How could a small protein grip a surface that mixed oily methionines with acidic and amide side chains? Methionine favors nonpolar company, whereas a carboxylate or amide is costly to bury without a polar partner. That was the problem posed by a largely helical site on the chemotaxis phosphatase CheX-like domain-containing protein from Thermohalobacteraceae.

The target sequence was: MKEELVKPFVKSGKEIISQVANIEVTQKDFYFKKEVVLKDNIGIIIGMTGTLKGQVVISLTEDIAKKIASNMMGGMPVAVLDEMAKSAICELGNMILGNAAVGLYDFGASVDITPPSVLQGNHMVYTSSSPEIMCVPFEIEENQIELNLLLEK

The starting minibinder, 91 residues long, was: GEEEKKKIANKFMLRSAKLLYEVMEDAGDNPNLIEGAKANVRATKRFHKKTYGRFLSPELLALIDELIDNPELTKEEVMEILLQVKAILEQ

Here is the predicted structure of the unmutated complex.
Amino acid sequence: MKEELVKPFVKSGKEIISQVANIEVTQKDFYFKKEVVLKDNIGIIIGMTGTLKGQVVISLTEDIAKKIASNMMGGMPVAVLDEMAKSAICELGNMILGNAAVGLYDFGASVDITPPSVLQGNHMVYTSSSPEIMCVPFEIEENQIELNLLLEK
Amino acid sequence: GEEEKKKIANKFMLRSAKLLYEVMEDAGDNPNLIEGAKANVRATKRFHKKTYGRFLSPELLALIDELIDNPELTKEEVMEILLQVKAILEQ
């Protein structure tokens, strides 16, 4: 995988999570792993087609998802991740990946993205036929949001 | 170049307009959910203006500014503006 292709995702993730969560986020160094673990977490799954093919899985805790959804809805309390709150975090994914897609053009990558899906559950493991997953972690409070790039070769 | 980036941004904004329309529909007649949905629309359109402002036609920018700056818009008025945004982006 060409590591320079991570840059549009890093920039987009930091900008949009900061704006939407209204909290300073710290990007951490990316690393490679073999699977995404959604242990009591929420996954936002977005497909990519074009010169880059694969998926992006945005991993976040339920508590952080509720906080982001609440902030997107003007501070409206979110006690459970209902359909409206899930729609809000789908829009988060759409914002992150759409903005990244614009930046990817500068790296010779022309991509289209699918509508986001939300996955919620306990002890889920998400894997890819790809030998490696590039993980971009962002720290927010005492939690992390992860962008997981599951790109096909 | 910049024209190709504009096309990509327009695809993203078009998808967003469709998603936000559904968010407004899903609020039904519940005043609290309507206000939450409107806030989601405002947050999203502030991002679009900040990030994609150089790609926005004056007509599109005026619609986006109305969504951001007019808290008195009704549910129906927000949904109608979203349809107008969608129509411009589909041209």

All structures and outcomes here were computed predictions, not measurements. Each mutant was made from the baseline, the best design up to that point, and replaced it only when predicted to be better. In the starting model, binder Ser16 hydrogen-bonded to target Glu91.

The first mutant, Arg15→Asn + Ala37→Val, brought a loss in predicted affinity. Neither original residue, in binder helices 1 and 2 respectively, had held a steady target contact, and the mutant could not be placed reliably, so contacts offered no explanation.

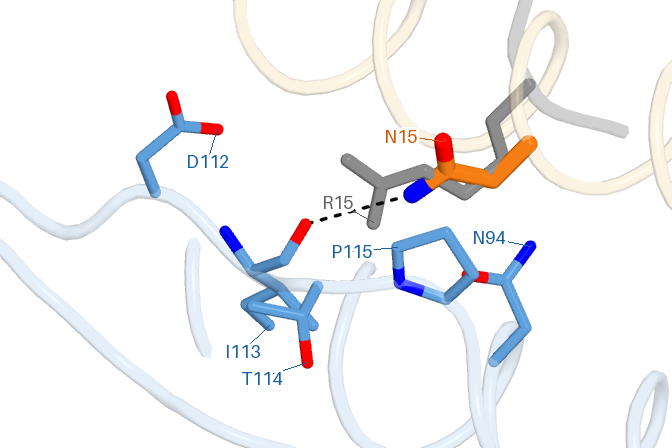
Arg15→Asn with target Asn94, Asp112 and Ile113; close-ups show the old side chain in gray, the new in orange and target residues in blue. Dashes in these pictures mark polar contacts in a single prediction; the text goes by what most predictions agree on, which may be fewer bonds.

The outcome of Phe12→Met + Thr44→Gly was essentially no change in modelled engagement, and the baseline stayed. In binder helix 1, Phe12 had grazed target Met95, whereas methionine packed against target Met72, Met73 and Ala88. In helix 2, previously unengaged position 44 now brushed target Asn94. Binder Arg15 also reached target Met72, but these added contacts brought no clear advantage.

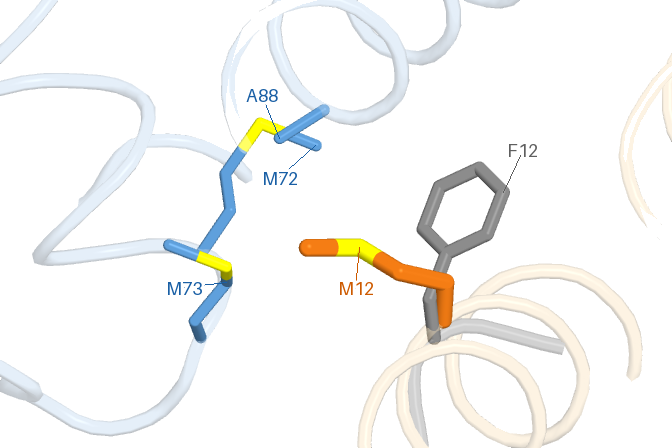
Phe12→Met with target Met72, Met73 and Ala88, the old binder superimposed on the new pose.

Once Phe12→Asn + Thr44→Lys was introduced, predicted binding became weaker. Binder Phe12's light touch on target Met95 gave way to an uncertain placement. Losing a hydrophobic ring may have hurt, as may adding a charge at position 44.

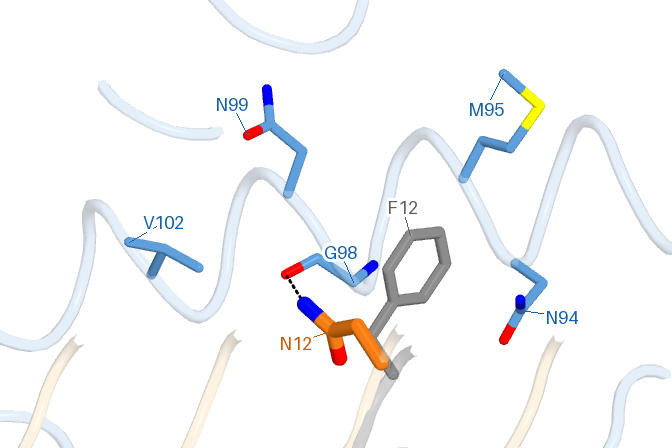
Phe12→Asn with target Met95, Gly98 and Val102.

The Ile8→Met + Ala27→Tyr mutant was predicted to bind less tightly than the baseline. Both helix 1 positions had lacked persistent target contacts, and without a dependable model of the new complex, the cause remained open.

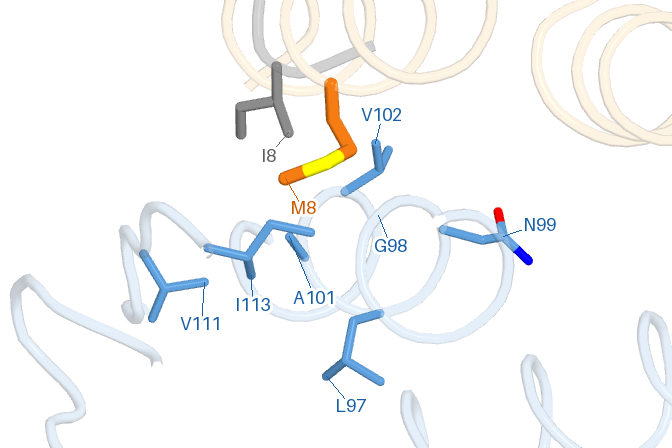
Ile8→Met with target Ala101, Val102 and Ile113, the mutant superimposed on the earlier pose.

Lys5→Ile + Leu19→Ile gave a drop in computed affinity. Neither helix 1 residue had steadily engaged the target, and no trustworthy pose emerged. Isoleucine's branching suits helices less well, although that explanation was only a possibility.

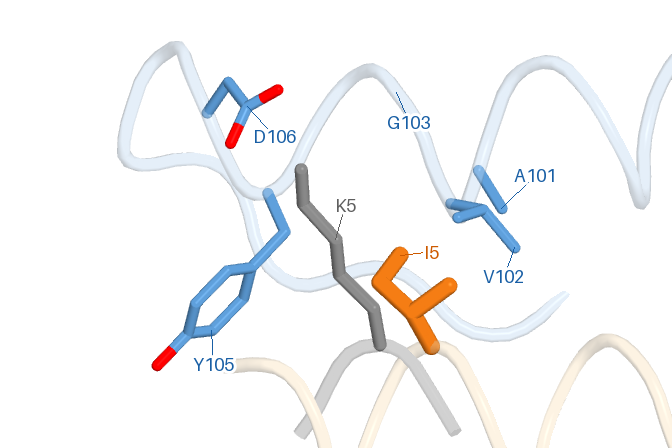
Lys5→Ile with target Val102, Tyr105 and Asp106, the mutant superimposed on the earlier pose.

The result of Leu19→Arg + Gly36→Ala was an improvement in predicted engagement. Both positions had lacked a stable partner. Now Arg19, in binder helix 1, formed a salt bridge with target Glu91, and Ala36, in helix 2, rested against target Met73 and Met76. The pose shifted, bringing binder Phe12 onto target Ala101 and Ile113, and binder Thr44 onto target Met95. Charge pairing and nonpolar packing could each have helped, and both substitutions entered the baseline.

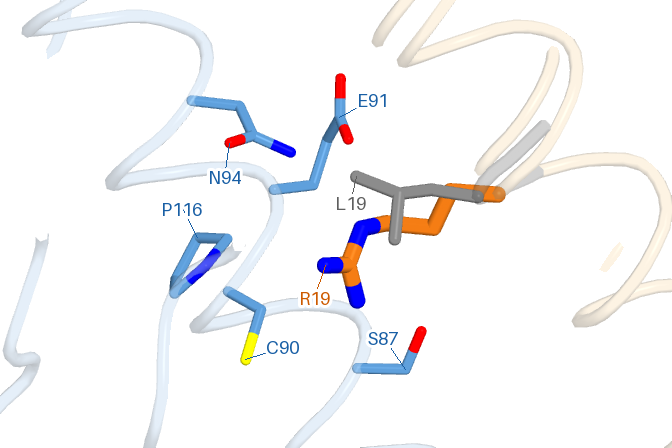
Leu19→Arg with target Ser87, Glu91 and Asn94.

With Thr51→Asp, the design became a tighter binder in the prediction, and the substitution was kept. In helix 2, threonine had skimmed target Asn99; aspartate formed a salt bridge with target Lys11, though it lay near the like charge of target Glu15. The binder moved, its Phe12 gaining target Val102 and its Arg15 trading a salt bridge with target Asp112 for a hydrogen bond to target Asn94. The new attraction or the repositioning apparently outweighed the repulsion.

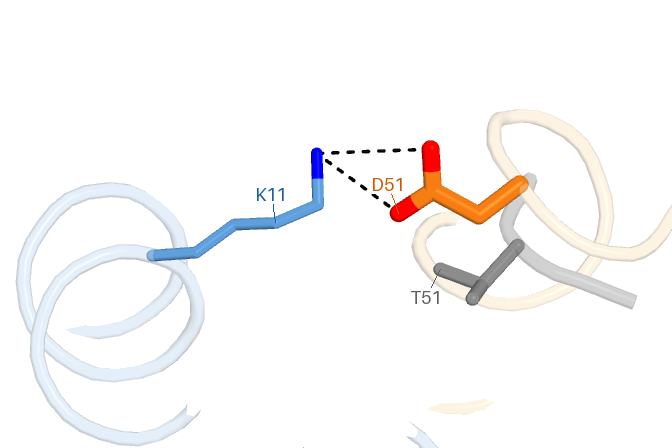
Thr51→Asp with target Lys11, the old binder superimposed on the new pose.

The Phe12→Gln mutant bound less tightly than the baseline in the model. The helix 1 ring had covered target Gly98, Ala101, Val102 and Ile113, while glutamine retained only Gly98 and Val102. Made alone, this substitution suggested that the nonpolar patch preferred a large hydrophobic partner.

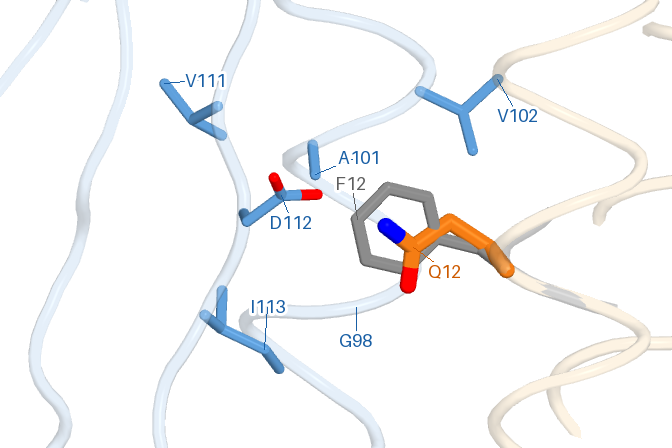
Phe12→Gln with target Gly98, Ala101, Val102 and Ile113.

Leu33→Lys produced a large loss in predicted affinity. Leucine, in binder helix 2, had nestled against target Met84, Ser87 and Ala88; lysine kept only Met84. A charged, flexible chain was probably a poor replacement on this mostly nonpolar surface.

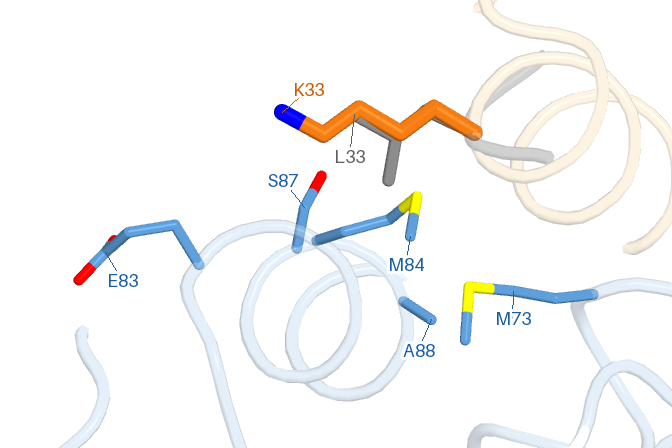
Leu33→Lys with target Met84, Ser87 and Ala88.

The effect of Leu33→Lys + Gly53→Lys on modelled engagement was a steep decline. Binder position 33 again lost target Ser87 and Ala88, while position 53, further along helix 2, made no lasting contact before or after. Since Leu33→Lys had done similar harm alone, it seemed sufficient explanation.

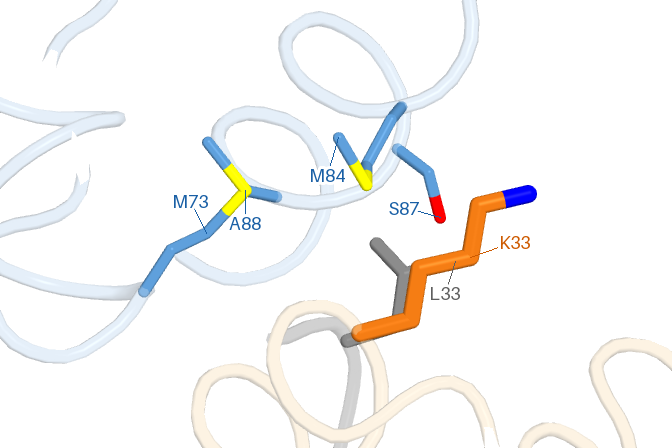
Leu33→Lys with target Met73, Met84, Ser87 and Ala88.

Once Asn40→Ser was made, the binder was predicted to be weaker. This helix 2 asparagine had hydrogen-bonded to target Glu91 and leaned on target Met95. In a shifted pose, serine instead hydrogen-bonded to the backbone of target Met72, and binder Asn32 left target Met73 and Met76. The smaller side chain may have covered too little of the site.

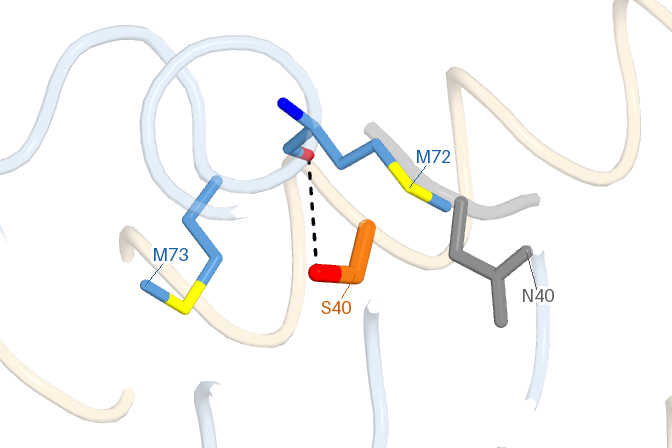
Asn40→Ser with target Met72 and Met73, the old binder superimposed on the new pose.

The Lys5→Glu + Asn30→Leu mutant was computed to bind far less tightly than the baseline. Binder Lys5, in helix 1, had lain against target Tyr105 and paired with target Asp106. Glutamate preserved the packing but set negative charge beside negative charge. Binder loop position 30 grazed target Met84 either way, making the charge reversal the likelier cause, though it was not tested alone.

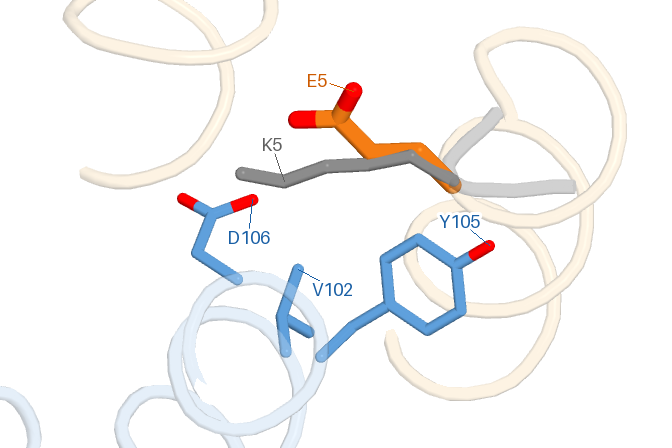
Lys5→Glu with target Val102, Tyr105 and Asp106.

Glu4→Val + Ala36→Ile led to a sharp fall in predicted affinity. Position 4, in binder helix 1, stayed against target Tyr105. Binder Ala36 had by then been packing against target Met72 and Ala88. Isoleucine added target Met73 and Glu91 but lost a backbone hydrogen bond to Met72, and binder Leu33 came off target Ala88. The extra bulk may have wedged the surfaces apart, although the valine could also have contributed.

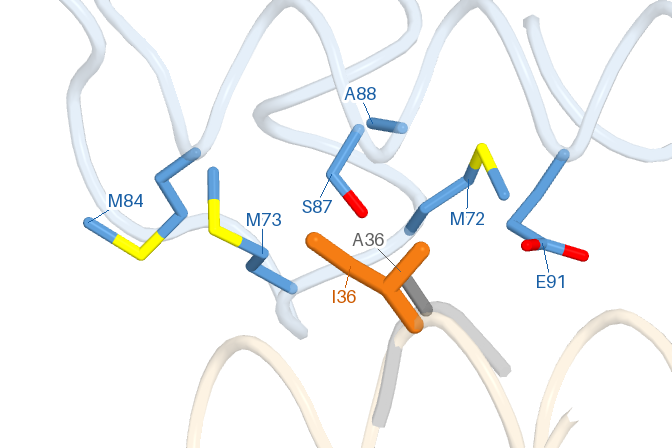
Ala36→Ile with target Met72, Met73, Ala88 and Glu91.

The outcome of Ala39→Lys + Lys50→Ser was a large loss of computed engagement. In binder helix 2, Ala39 had lightly touched target Met72 and Met95, and Lys50 had formed a salt bridge with target Glu15. The mutant's placement was unreliable; putting a charge near methionines and removing an ion pair were both plausible causes.

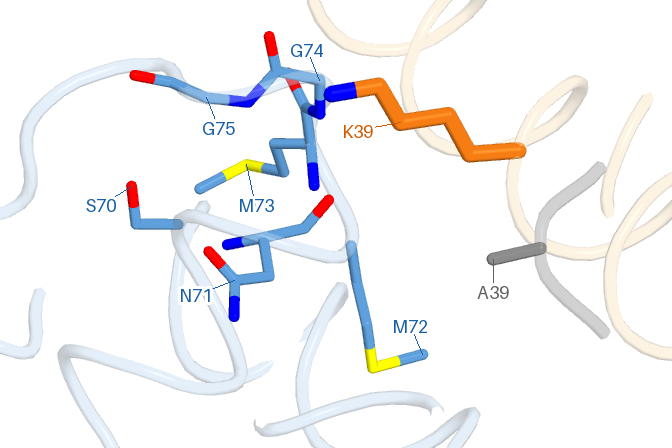
Ala39→Lys with target Met72 and Met73, the mutant superimposed on the earlier pose.

With Asn40→Phe + Thr44→Val in place, predicted binding became tighter, and the pair was carried forward. Binder position 40 gave up its hydrogen bond to target Glu91, but the ring spread across target Met72, Ser87, Ala88 and Glu91, while its backbone hydrogen-bonded to that of Met72. As the pose shifted, position 44, a turn along helix 2, went from brushing target Asn99 to brushing target Met72, Glu91 and Met95. Broader coverage would fit the earlier loss with serine, but neither substitution was isolated.

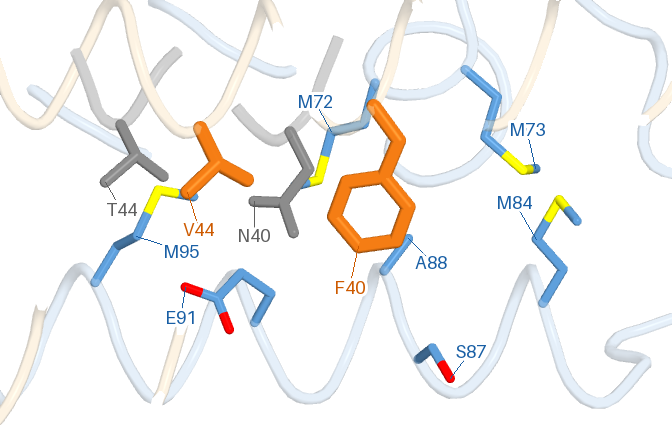
Asn40→Phe + Thr44→Val with target Met72, Ala88, Glu91 and Met95, the old binder superimposed on the new pose.

The Val44→Ala + Phe47→Asn mutant was predicted to hold the target far less tightly than the baseline. In binder helix 2, alanine sat against target Glu91 without valine's faint methionine contacts. Binder Phe47 had spanned target Val20 and Met95, whereas asparagine reached only Met95. Shrinking both side chains probably left this region underfilled, despite a new hydrogen bond from binder His48 to target Glu91.

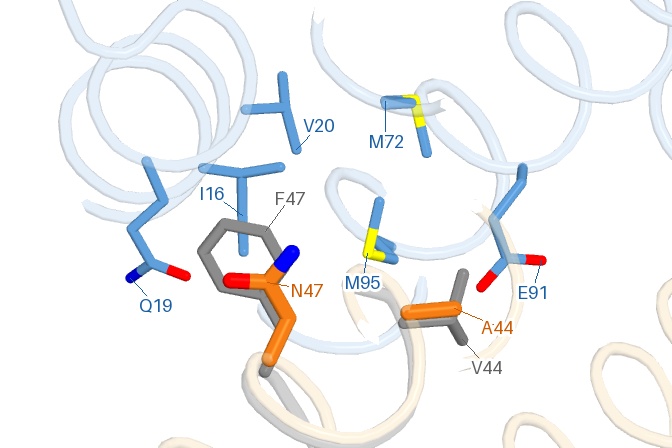
Val44→Ala + Phe47→Asn with target Val20, Met72, Glu91 and Met95.

Leu33→Lys, made on the current baseline, caused a large loss in modelled affinity. Leucine had been lying against target Met76 and Met84, and lysine scarcely reached Met84. The apparent preference for a hydrophobic residue had survived the change in pose.

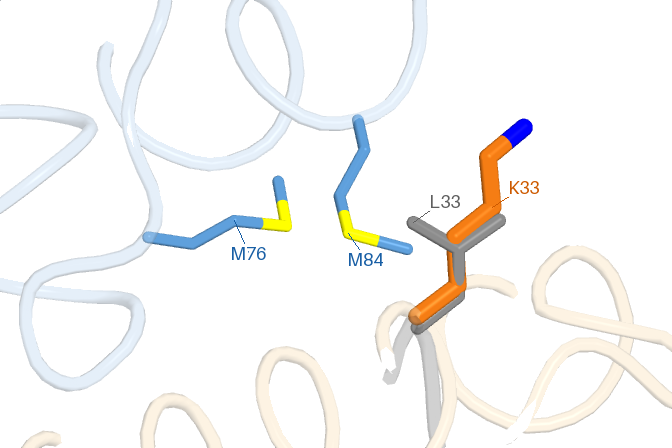
Leu33→Lys with target Met76 and Met84.

The result of Glu25→Lys + Phe47→Gln was improved predicted engagement, and both were retained. Position 25, in binder helix 1, had no steady partner in either form, so contacts could not explain any contribution from it. In helix 2, glutamine gave up target Val20, kept Met95, added Ile16 and hydrogen-bonded to target Gln19. Binder Tyr52 also gained a hydrogen bond to the backbone of target Gly98. Being longer than asparagine, glutamine may have been able to pack while delivering its amide to a partner.

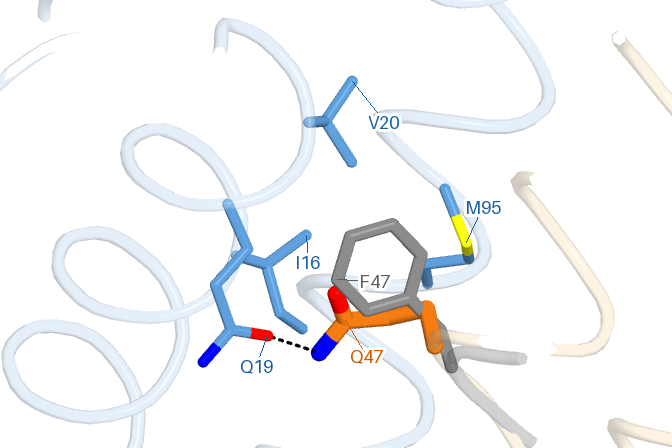
Phe47→Gln with target Ile16, Gln19, Val20 and Met95.

That mutant was the best overall, with a confidently modelled interface and far better predicted binding than the start. It carried Leu19→Arg + Glu25→Lys + Gly36→Ala + Asn40→Phe + Thr44→Val + Phe47→Gln + Thr51→Asp.

Its sequence was: GEEEKKKIANKFMLRSAKRLYEVMKDAGDNPNLIEAAKAFVRAVKRQHKKDYGRFLSPELLALIDELIDNPELTKEEVMEILLQVKAILEQ

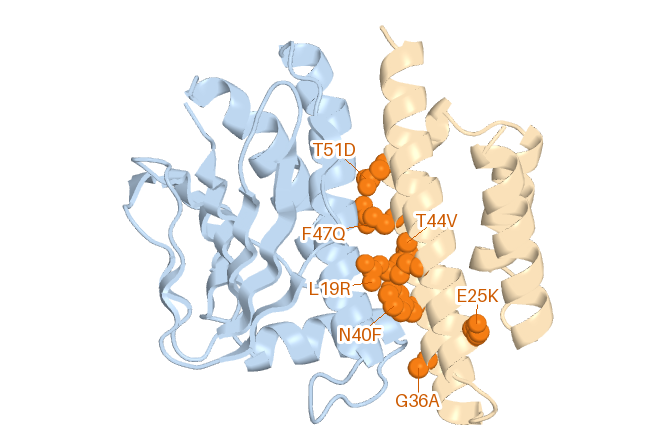
The final complex, with the target in pale blue, the binder in pale orange and side chains differing from the start as orange spheres.

So what did this target want? Along binder helix 1, the predictions favored positive charges facing the target's acids: Lys5 toward Asp106, Lys11 and Arg15 toward Asp112, and Arg19, supported by Ser16, toward Glu91. Among them, hydrophobic binder residues Ile8 and Phe12 covered the patch around target Ala101.

Along binder helix 2, they favored nonpolar side chains of the right size against the target's methionines: leucine at 33, a small alanine at 36, a broad phenylalanine at 40 and valine at 44. Beyond these came hydrogen bonds, from binder Gln47 to target Gln19 and from binder Tyr52 to the target backbone at Gly98 and Asn99. Binder Asp51 helped when introduced, but ended without its salt bridge and still near target Glu15.

The clearest things to avoid, on these predictions, were lysine at binder position 33, a polar amide at 12 and serine at 40. Paired substitutions also warned, less directly, against an acid at 5, bulk at 36, lysine at 39 together with serine at 50, and shortening both 44 and 47 to alanine and asparagine.